Client: The target is a WXG100 family type VII secretion target from Actinomadura, possibly just one domain of it: MTGNGFEVSPDHVRSSASELRAVADRLSQAVQSFQGEVTGLGDCWGADDIGMIIGTAHAAVFEGAMECFTTNLDEITGHAETLGVVADNYVQMEDTNKLYVNKINELL

The starting design is a 68-residue minibinder: MDAIEMIEKAGKRSRDALDTLMDLIDSFDDGNPEFERYREIIEELEEEFDDNTFRAIDLIRRHIEEAE

A model of the two together, with the target as the first chain:
């Protein structure tokens, strides 16, 4: 019963948004490392006509895969941004007293 | 459609893309050691996606439960 008025804590919601952004950042770094490592392998397929056909097919599939990875990152990033907006809205609508006023005064 | 379902679908699309790359590499593999290294690179990204997609869903689910 001795809660500190935490129906929805704006600071807790904002911390969760920050953690979710960190997840998106880690995945972004992993995708960039992946792309760099694959590029570093060079042409595994050979430079003859058959190898060039295989390399072309690989490039198309790889580009499609990179687009899929970017979509996943955008979804996670978008939800992290949405959580940040929700936290701001809660501060404005739910708790106009001590915590909201103190946070605003610190930023001024 | 909610945030967890959207992230799950995007994660599945990313996993399917990695599976497609793996299948392509397997169809070309002639024993060149560079193909084995490419598989390792794909597996490392798979782990990163699985771990971080799960964590993203867990963070959102935890928030929903606390906001009940």
């Amino acid at each position: 019963m001795t809660g500190n008025g935490f129906e929805v804590s704006p600071d807790h919601v904002r911390s969760s948004a920050s953690e979710l952004r960190a997840v998106a950042d880690r995945l972004s770094q992993a995708v960039q490392s992946f792309q760099g490592e694959v590029t570093g392998l060079g042409d595994c397929w050979g430079a003859d006509d058959i190898g060039m056909i295989i390399g072309t097919a690989h490039a198309a599939v790889f580009e499609g895969a990179m687009e899929c990875f970017t979509t996943n990152l955008d979804e996670i990033t978008g939800h992290a941004e949405t959580l940040g907006v929700v936290a701001d809205n809660y501060v404005q609508m739910e708790d106009t007293n001590k915590l909201y006023v103190n946070k605003i005064n610190e930023l001024l | 459609m909610d945030a967890i379902e959207m992230i799950e679908k995007a994660g599945k699309r990313s996993r399917d893309a990695l599976d497609t790359l793996m299948d392509l590499i397997d169809s070309f593999d002639d024993g060149n050691p560079e193909f084995e290294r490419y598989r390792e690179i794909i597996e490392e990204l798979e782990e990163e996606f699985d771990d971080n997609t799960f964590r993203a869903i867990d963070l959102i689910r935890r928030h929903i439960e606390e906001a009940e």

Where do they meet?

Consultant: The binder lays two helices, joined by a loop, along a largely helical face of the target. That face runs from the target's Cys44 and Trp45, through a hydrophobic middle around Phe34, Phe62 and Phe69, to His79 and Leu83. The structures and binding effects I describe all come from computation, and none is an experimental observation.

Client: What does the first trial, Leu18Phe + Glu48Ala, do to the binder?

Consultant: The modelled interaction hardly changes, so the starting design remains the running best. In the first helix, Phe18 lies against the target's Phe69, as leucine does. In the second, Ala48 gives up glutamate's salt bridge to the target's Arg26, which gains a hydrogen bond from the binder's Asn52, perhaps in compensation.

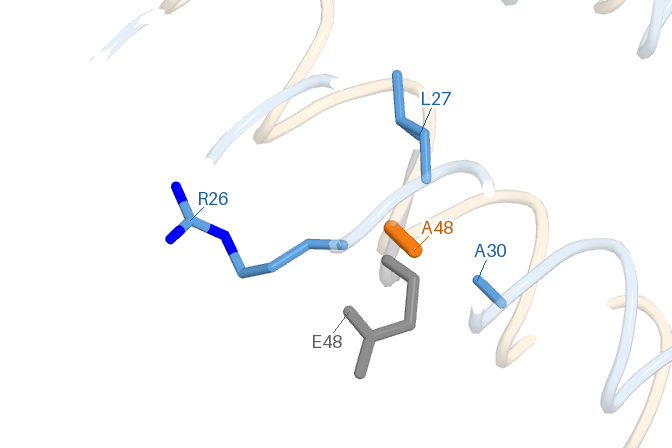
Glu48Ala near the target's Arg26, Leu27 and Ala30, with the old side chain gray, the new one orange and target residues blue. Here and below, any dashes link polar atoms that lie close in one sampled model; some don't hold up in repeat predictions, and the text doesn't count them.

Client: What about Arg37Leu + Ala56Leu, both in the second helix?

Consultant: That pair is expected to hurt. Leu37 still touches the target's Leu41 but cannot keep arginine's salt bridge to its Glu37. Position 56 moves from the target's Ile76 to Leu20 and Val23, and the binder's neighbouring Arg55 loses its salt bridge to the target's Glu19. Lost charge pairing or crowding could be responsible.

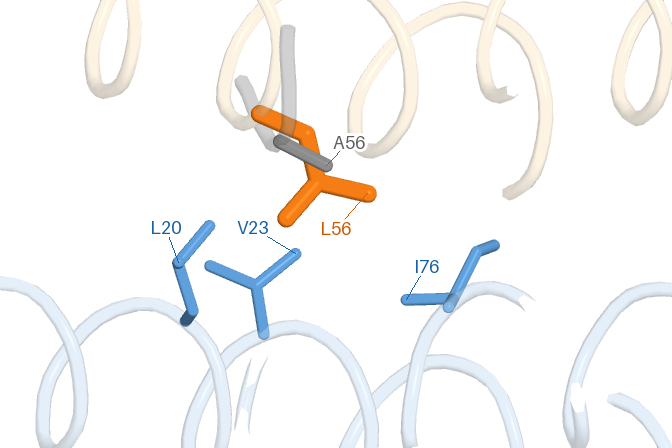
Ala56Leu with the target's Leu20, Val23 and Ile76.

Client: And Glu34Pro?

Consultant: It is about level with the running best by the score. Either residue rests against the target's Cys44. The position is at the start of the second helix, where proline's rigid ring is often tolerated.

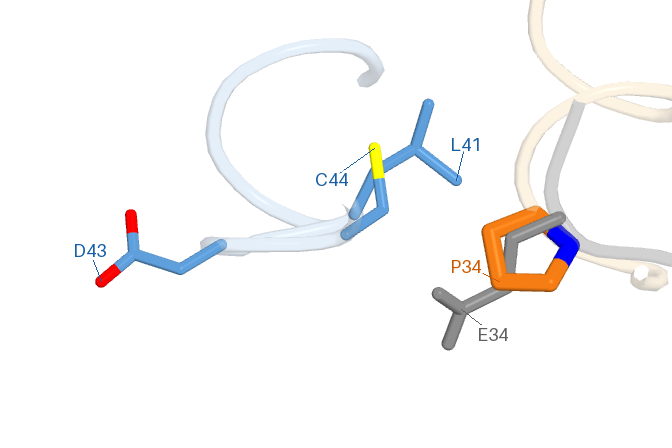
Glu34Pro beside the target's Leu41, Asp43 and Cys44.

Client: How does Leu21Phe + Leu45Ile fare?

Consultant: It is expected to be a much weaker binder. Leu21, in the first helix, nestles among the target's Val61, Phe62 and Ala65; phenylalanine leaves Ala65 and reaches Phe34 and His58. In the second helix, Ile45 keeps most of leucine's partners but loses the target's Ala30. Both remain hydrophobic, so I suspect shape, though I cannot say at which position.

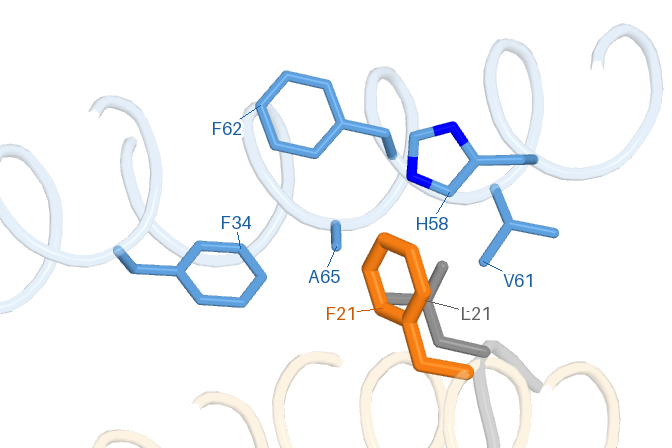
Leu21Phe among the target's Phe34, His58, Val61, Phe62 and Ala65.

Client: What happens with Phe35Leu + Ala67Phe?

Consultant: The modelled interaction gets stronger, making this the running best. These sit at opposite ends of the second helix. Leu35 preserves phenylalanine's contacts with the target's Cys44 and Trp45, and the binder's loop residue Asn32 gains a hydrogen bond to the Cys44 backbone. Ala67 only grazes the target's Val8, whereas Phe67 reaches its Val86. Covering more hydrophobic surface plausibly helps, but the two substitutions share the credit.

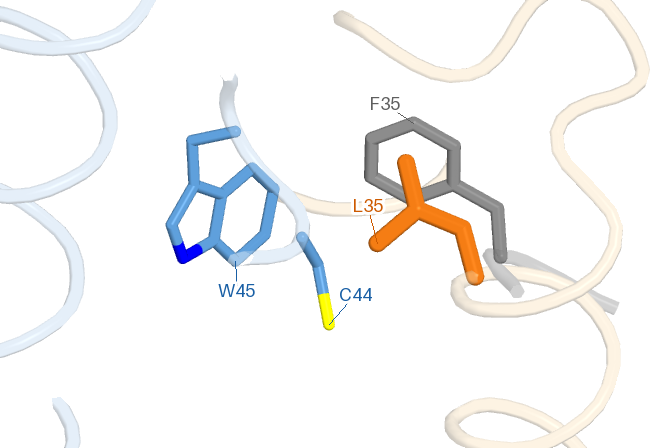
Phe35Leu against the target's Cys44 and Trp45.

Client: Building on that, what of Ala56Phe + His63Glu?

Consultant: It is far inferior by the score. Phe56 spreads from the target's Ile76 onto Leu20, Val23 and His79, while the binder's Ile60 loses contact with Leu20. Further along the second helix, Glu63 hydrogen-bonds to the target's His12 and Ser16 but drops histidine's contacts with Val13 and Leu83. Bulk at 56 may crowd the interface, or a charge may suit that partly hydrophobic patch poorly.

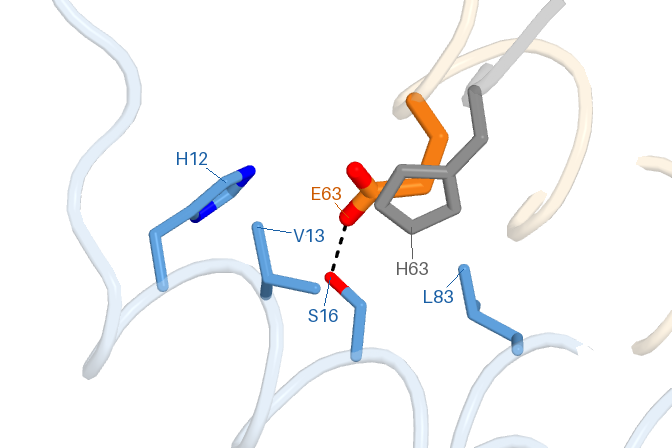
His63Glu with the target's His12, Val13, Ser16 and Leu83.

Client: And Asn32Ser + Ile41Leu?

Consultant: Predicted binding stays much the same. Ser32 loses the loop's hydrogen bond to the target's Cys44 backbone. In the second helix, the new leucine keeps the target's Phe34 and Glu37 but not its Leu41. The binder's Glu44 also no longer sits near the like-charged target Glu37, which might offset those losses.

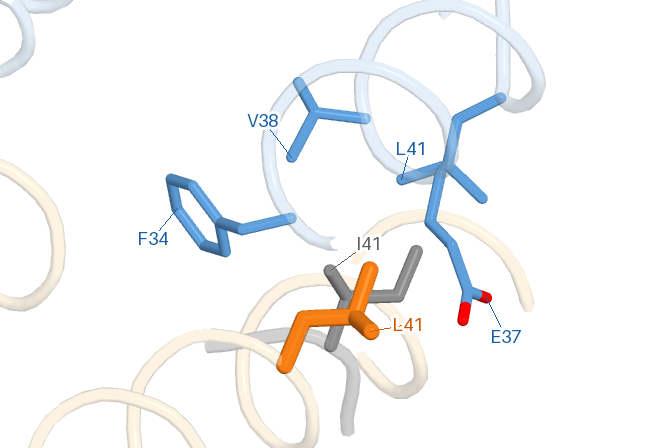
The binder's Ile41Leu near the target's Phe34, Glu37, Val38 and Leu41.

Client: What about Ala3His + Leu24Tyr, at either end of the first helix?

Consultant: Together they are expected to hurt badly. His3 adds a hydrogen bond to alanine's partner, the target's His79, and touches Thr82. Leu24 meets only the target's His58, while tyrosine also reaches Trp45, Ile54 and Ala57 and makes backbone hydrogen bonds. Those gains do not explain the result, though the binder's Thr20, Phe49 and Ile60 each lose a contact, suggesting a disturbed fit.

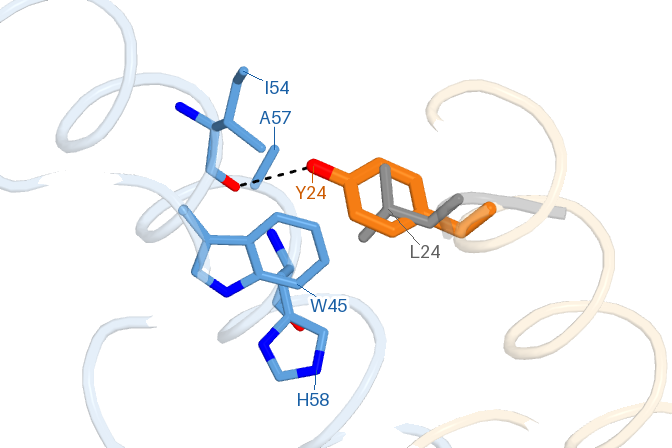
Leu24Tyr with the target's Trp45, Ile54, Ala57 and His58.

Client: How does Leu21Phe + Glu66Ser compare?

Consultant: By the score it is much inferior, and the binder's placement is too uncertain to describe new contacts. Beforehand, Leu21 sits against the target's Val61 and Phe62, while Glu66, near the binder's end, only brushes its Phe6, Val8 and Val13. Phe21 now features in two sharp declines, which casts suspicion on it without isolating it.

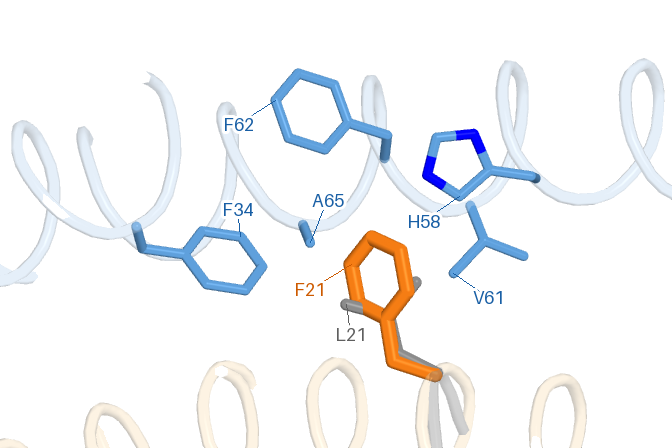
Leu21Phe with the target's Phe34, His58, Val61, Phe62 and Ala65.

Client: What does Phe49Met do?

Consultant: It is expected to help, and it joins the running best. Midway along the second helix, Phe49 touches the target's Leu27, Val31, Phe69 and Asn72. Methionine keeps just Leu27 and Phe69, while the binder's Leu59 picks up the target's Ser16. A flexible hydrophobic chain may settle here more comfortably than a rigid ring, even with fewer neighbours.

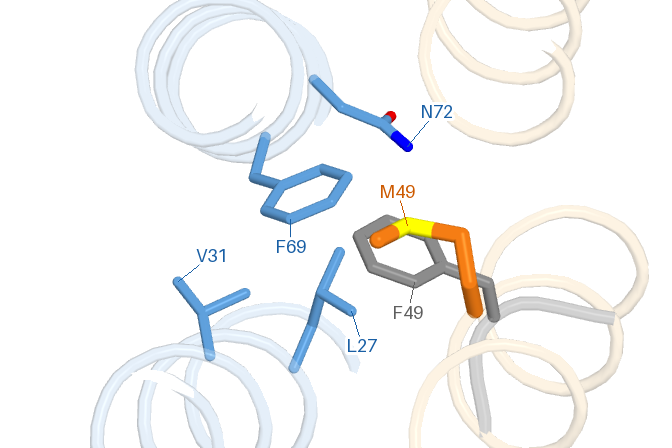
Phe49Met among the target's Leu27, Val31, Phe69 and Asn72.

Client: And Leu35Ala?

Consultant: The modelled interaction is essentially unchanged, so Leu35 stays. Alanine loses steady contact with the target's Cys44 and Trp45, although the binder's Glu34 takes up contact with Cys44. A large side chain seems optional at this edge.

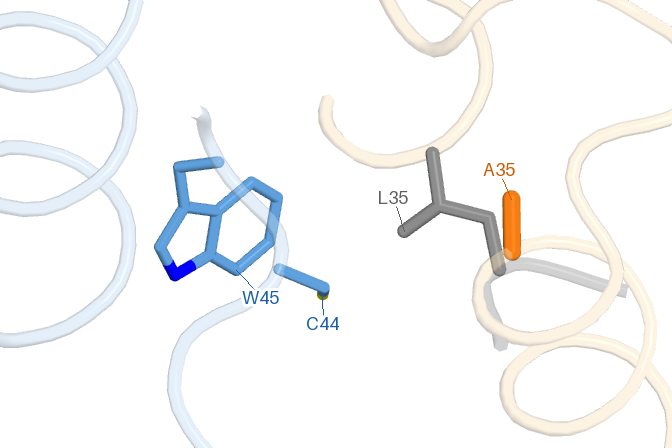
Leu35Ala beside the target's Cys44 and Trp45.

Client: What comes of Ala10Val + Phe67Leu?

Consultant: This variant is expected to be a far weaker binder. Leu67 touches the target's Tyr90, as phenylalanine does in the running best. In the first helix, Val10 stays on the target's Asn72, adding a backbone hydrogen bond there and a contact with Glu75. However, the binder's Ile7 and Ile60 both lose the target's His79, so the branched valine may be nudging the helices out of place.

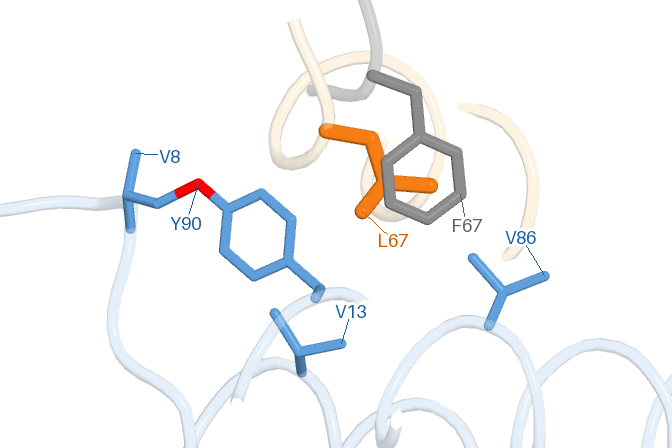
Phe67Leu near the target's Val8, Val13, Val86 and Tyr90.

Client: What about Leu21Ala?

Consultant: The modelled interaction gets much weaker. Leucine presses against the target's Val61, which alanine scarcely reaches, and the binder's Tyr38 loses the target's Phe34. Alanine probably leaves a hollow. Taken with the phenylalanine trials, this suggests a space that suits leucine's size and shape.

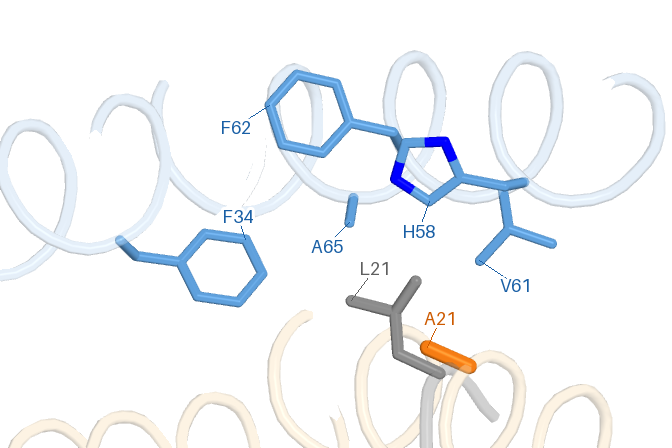
Leu21Ala amid the target's Phe34, His58, Val61, Phe62 and Ala65.

Client: And Thr53Leu + Phe67Tyr, in the second helix?

Consultant: They are expected to hurt considerably. Leu53 makes fuller contact with the target's Asn72 than threonine does, and Tyr67 shifts from the target's Tyr90 to Val8 and Val13. One puts a hydrophobic group against a polar amide, the other brings a hydroxyl toward valines. Either mismatch could be costly.

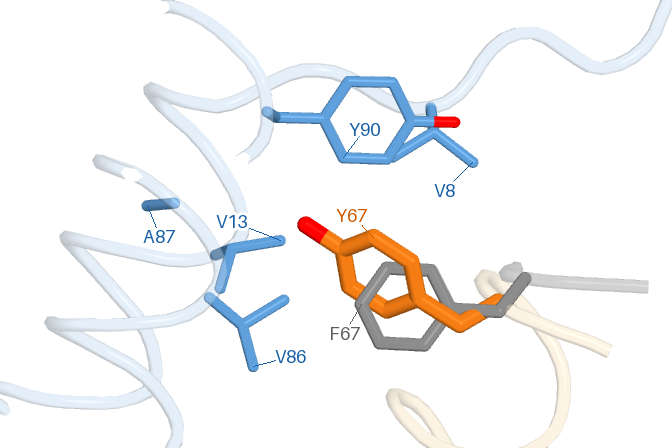
Phe67Tyr with the target's Val8, Val13, Val86, Ala87 and Tyr90.

Client: How about Ile7Lys + Ser14His, in the first helix?

Consultant: That design scores as far inferior. Lys7 loses isoleucine's hold on the target's His79, and the binder's Ala3 loses it too. His14 still meets the target's Phe69 but lacks serine's hydrogen bond to the Cys68 backbone. Both the hydrophobic contact and the small hydrogen-bond donor could matter.

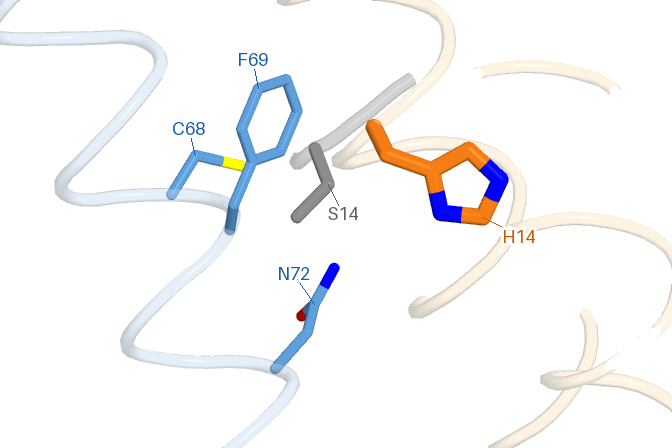
Ser14His by the target's Cys68, Phe69 and Asn72.

Client: What does Ala3Gln do?

Consultant: It is expected to hurt. Glutamine touches the target's His79 just as alanine does, and the distant binder Leu59 loses the target's Ser16. The contacts offer little explanation, though a longer polar chain may fit less well here.

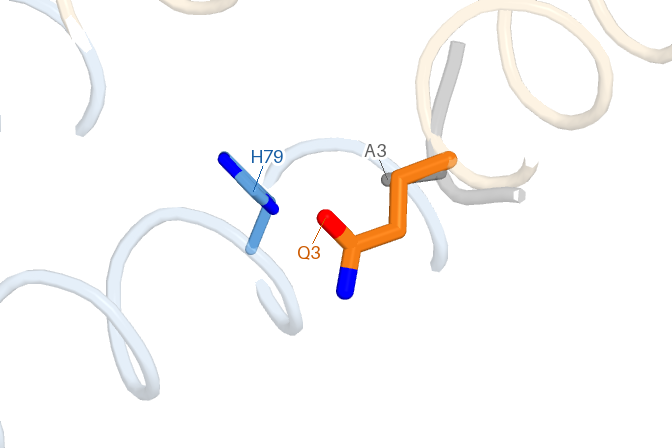
Ala3Gln next to the target's His79.

Client: And Ala3Lys + Thr53Asp?

Consultant: The modelled interaction gets weaker. Lys3 keeps contact with the target's His79, and Asp53 gains a hydrogen bond to its Asn72, which threonine hardly touches. The cause is unclear, but histidine, glutamine and lysine at position 3 all appear in inferior designs, consistent with a preference for alanine.

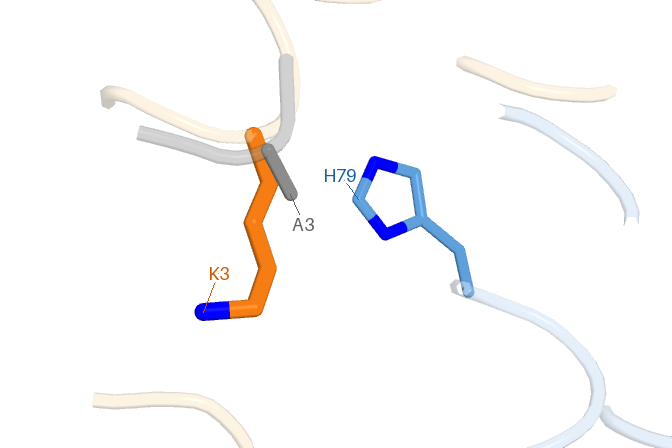
Ala3Lys next to the target's His79.

Client: What happens with Ile25Val + His63Ala?

Consultant: The result is superior by the score and becomes the running best. Late in the first helix, either residue at 25 only skims the target's Trp45. Ala63 keeps the target's Leu83 but gives up Val13 and the hydrogen bond to Ser16. Meanwhile, the binder's Leu21 regains the target's Phe62, and its Glu48 pairs with the target's Arg26. Smaller side chains may let the binder settle better, though neither substitution is isolated.

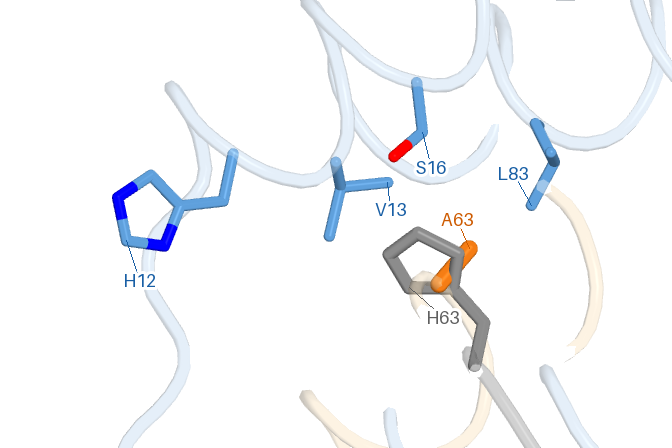
His63Ala with the target's His12, Val13, Ser16 and Leu83.

Client: What about Phe67Leu by itself?

Consultant: It is expected to make little difference, so phenylalanine stays. Phe67 now touches the target's Val8, Val13, Val86, Tyr90 and Ile104, and leucine keeps only Val13 and Val86. The ring seems dispensable. That points toward Ala10Val in the earlier decline, although the surrounding design differs.

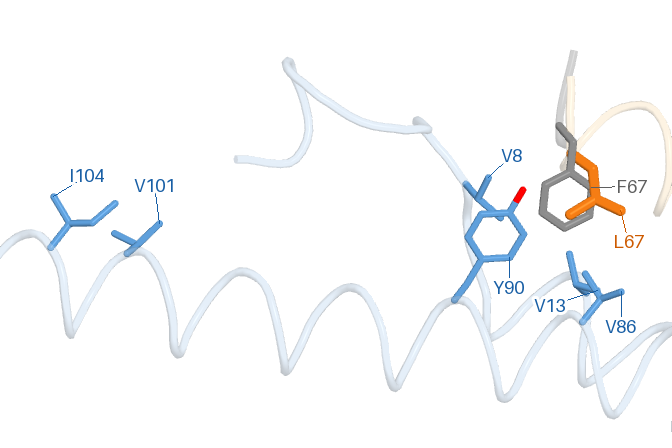
Phe67Leu among the target's Val8, Val13, Val86, Tyr90, Val101 and Ile104.

Client: Which design comes out best overall?

Consultant: The one carrying Ile25Val + Phe35Leu + Phe49Met + His63Ala + Ala67Phe. It is expected to be a much stronger binder than the starting design, and its interface is predicted with confidence.

Its sequence is: MDAIEMIEKAGKRSRDALDTLMDLVDSFDDGNPELERYREIIEELEEEMDDNTFRAIDLIRRAIEEFE

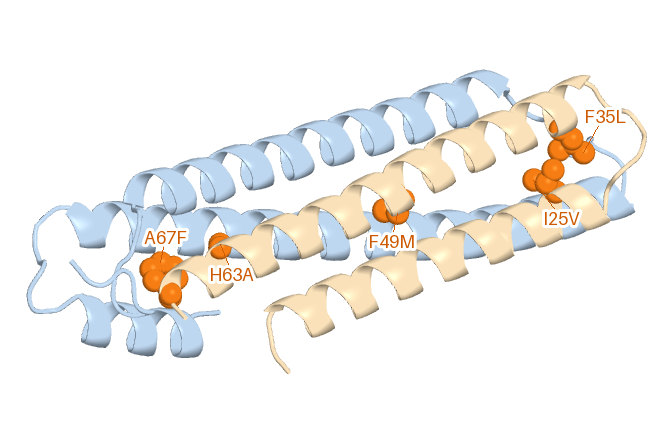
The whole final complex, with the target pale blue, the binder pale orange and side chains that differ from the start as orange spheres.

Client: So what does this target want from a binder?

Consultant: The predictions favor well-fitted hydrophobic side chains along both helices. The clearest cases are leucine at binder position 21, against the target's Val61 and Phe62, and methionine at 49, against its Leu27 and Phe69. Phenylalanine or leucine suits 67, by the target's Val13 and Val86, and alanine suits 3, by its His79.

On evidence from paired substitutions, they also favor alanine at 10, 56 and 63, and keeping the binder's Ile7, Ser14, Leu24, Leu45 and Arg37, the last for its salt bridge to the target's Glu37. Binder positions 34 and 35 appear more forgiving.

They argue against shrinking Leu21 or lengthening Ala3 with a polar chain and, less directly, against aromatic rings at 21, 24 and 56. Extra contacts and hydrogen bonds are no guarantee of stronger predicted binding, and this target appears to reward fit more than bulk.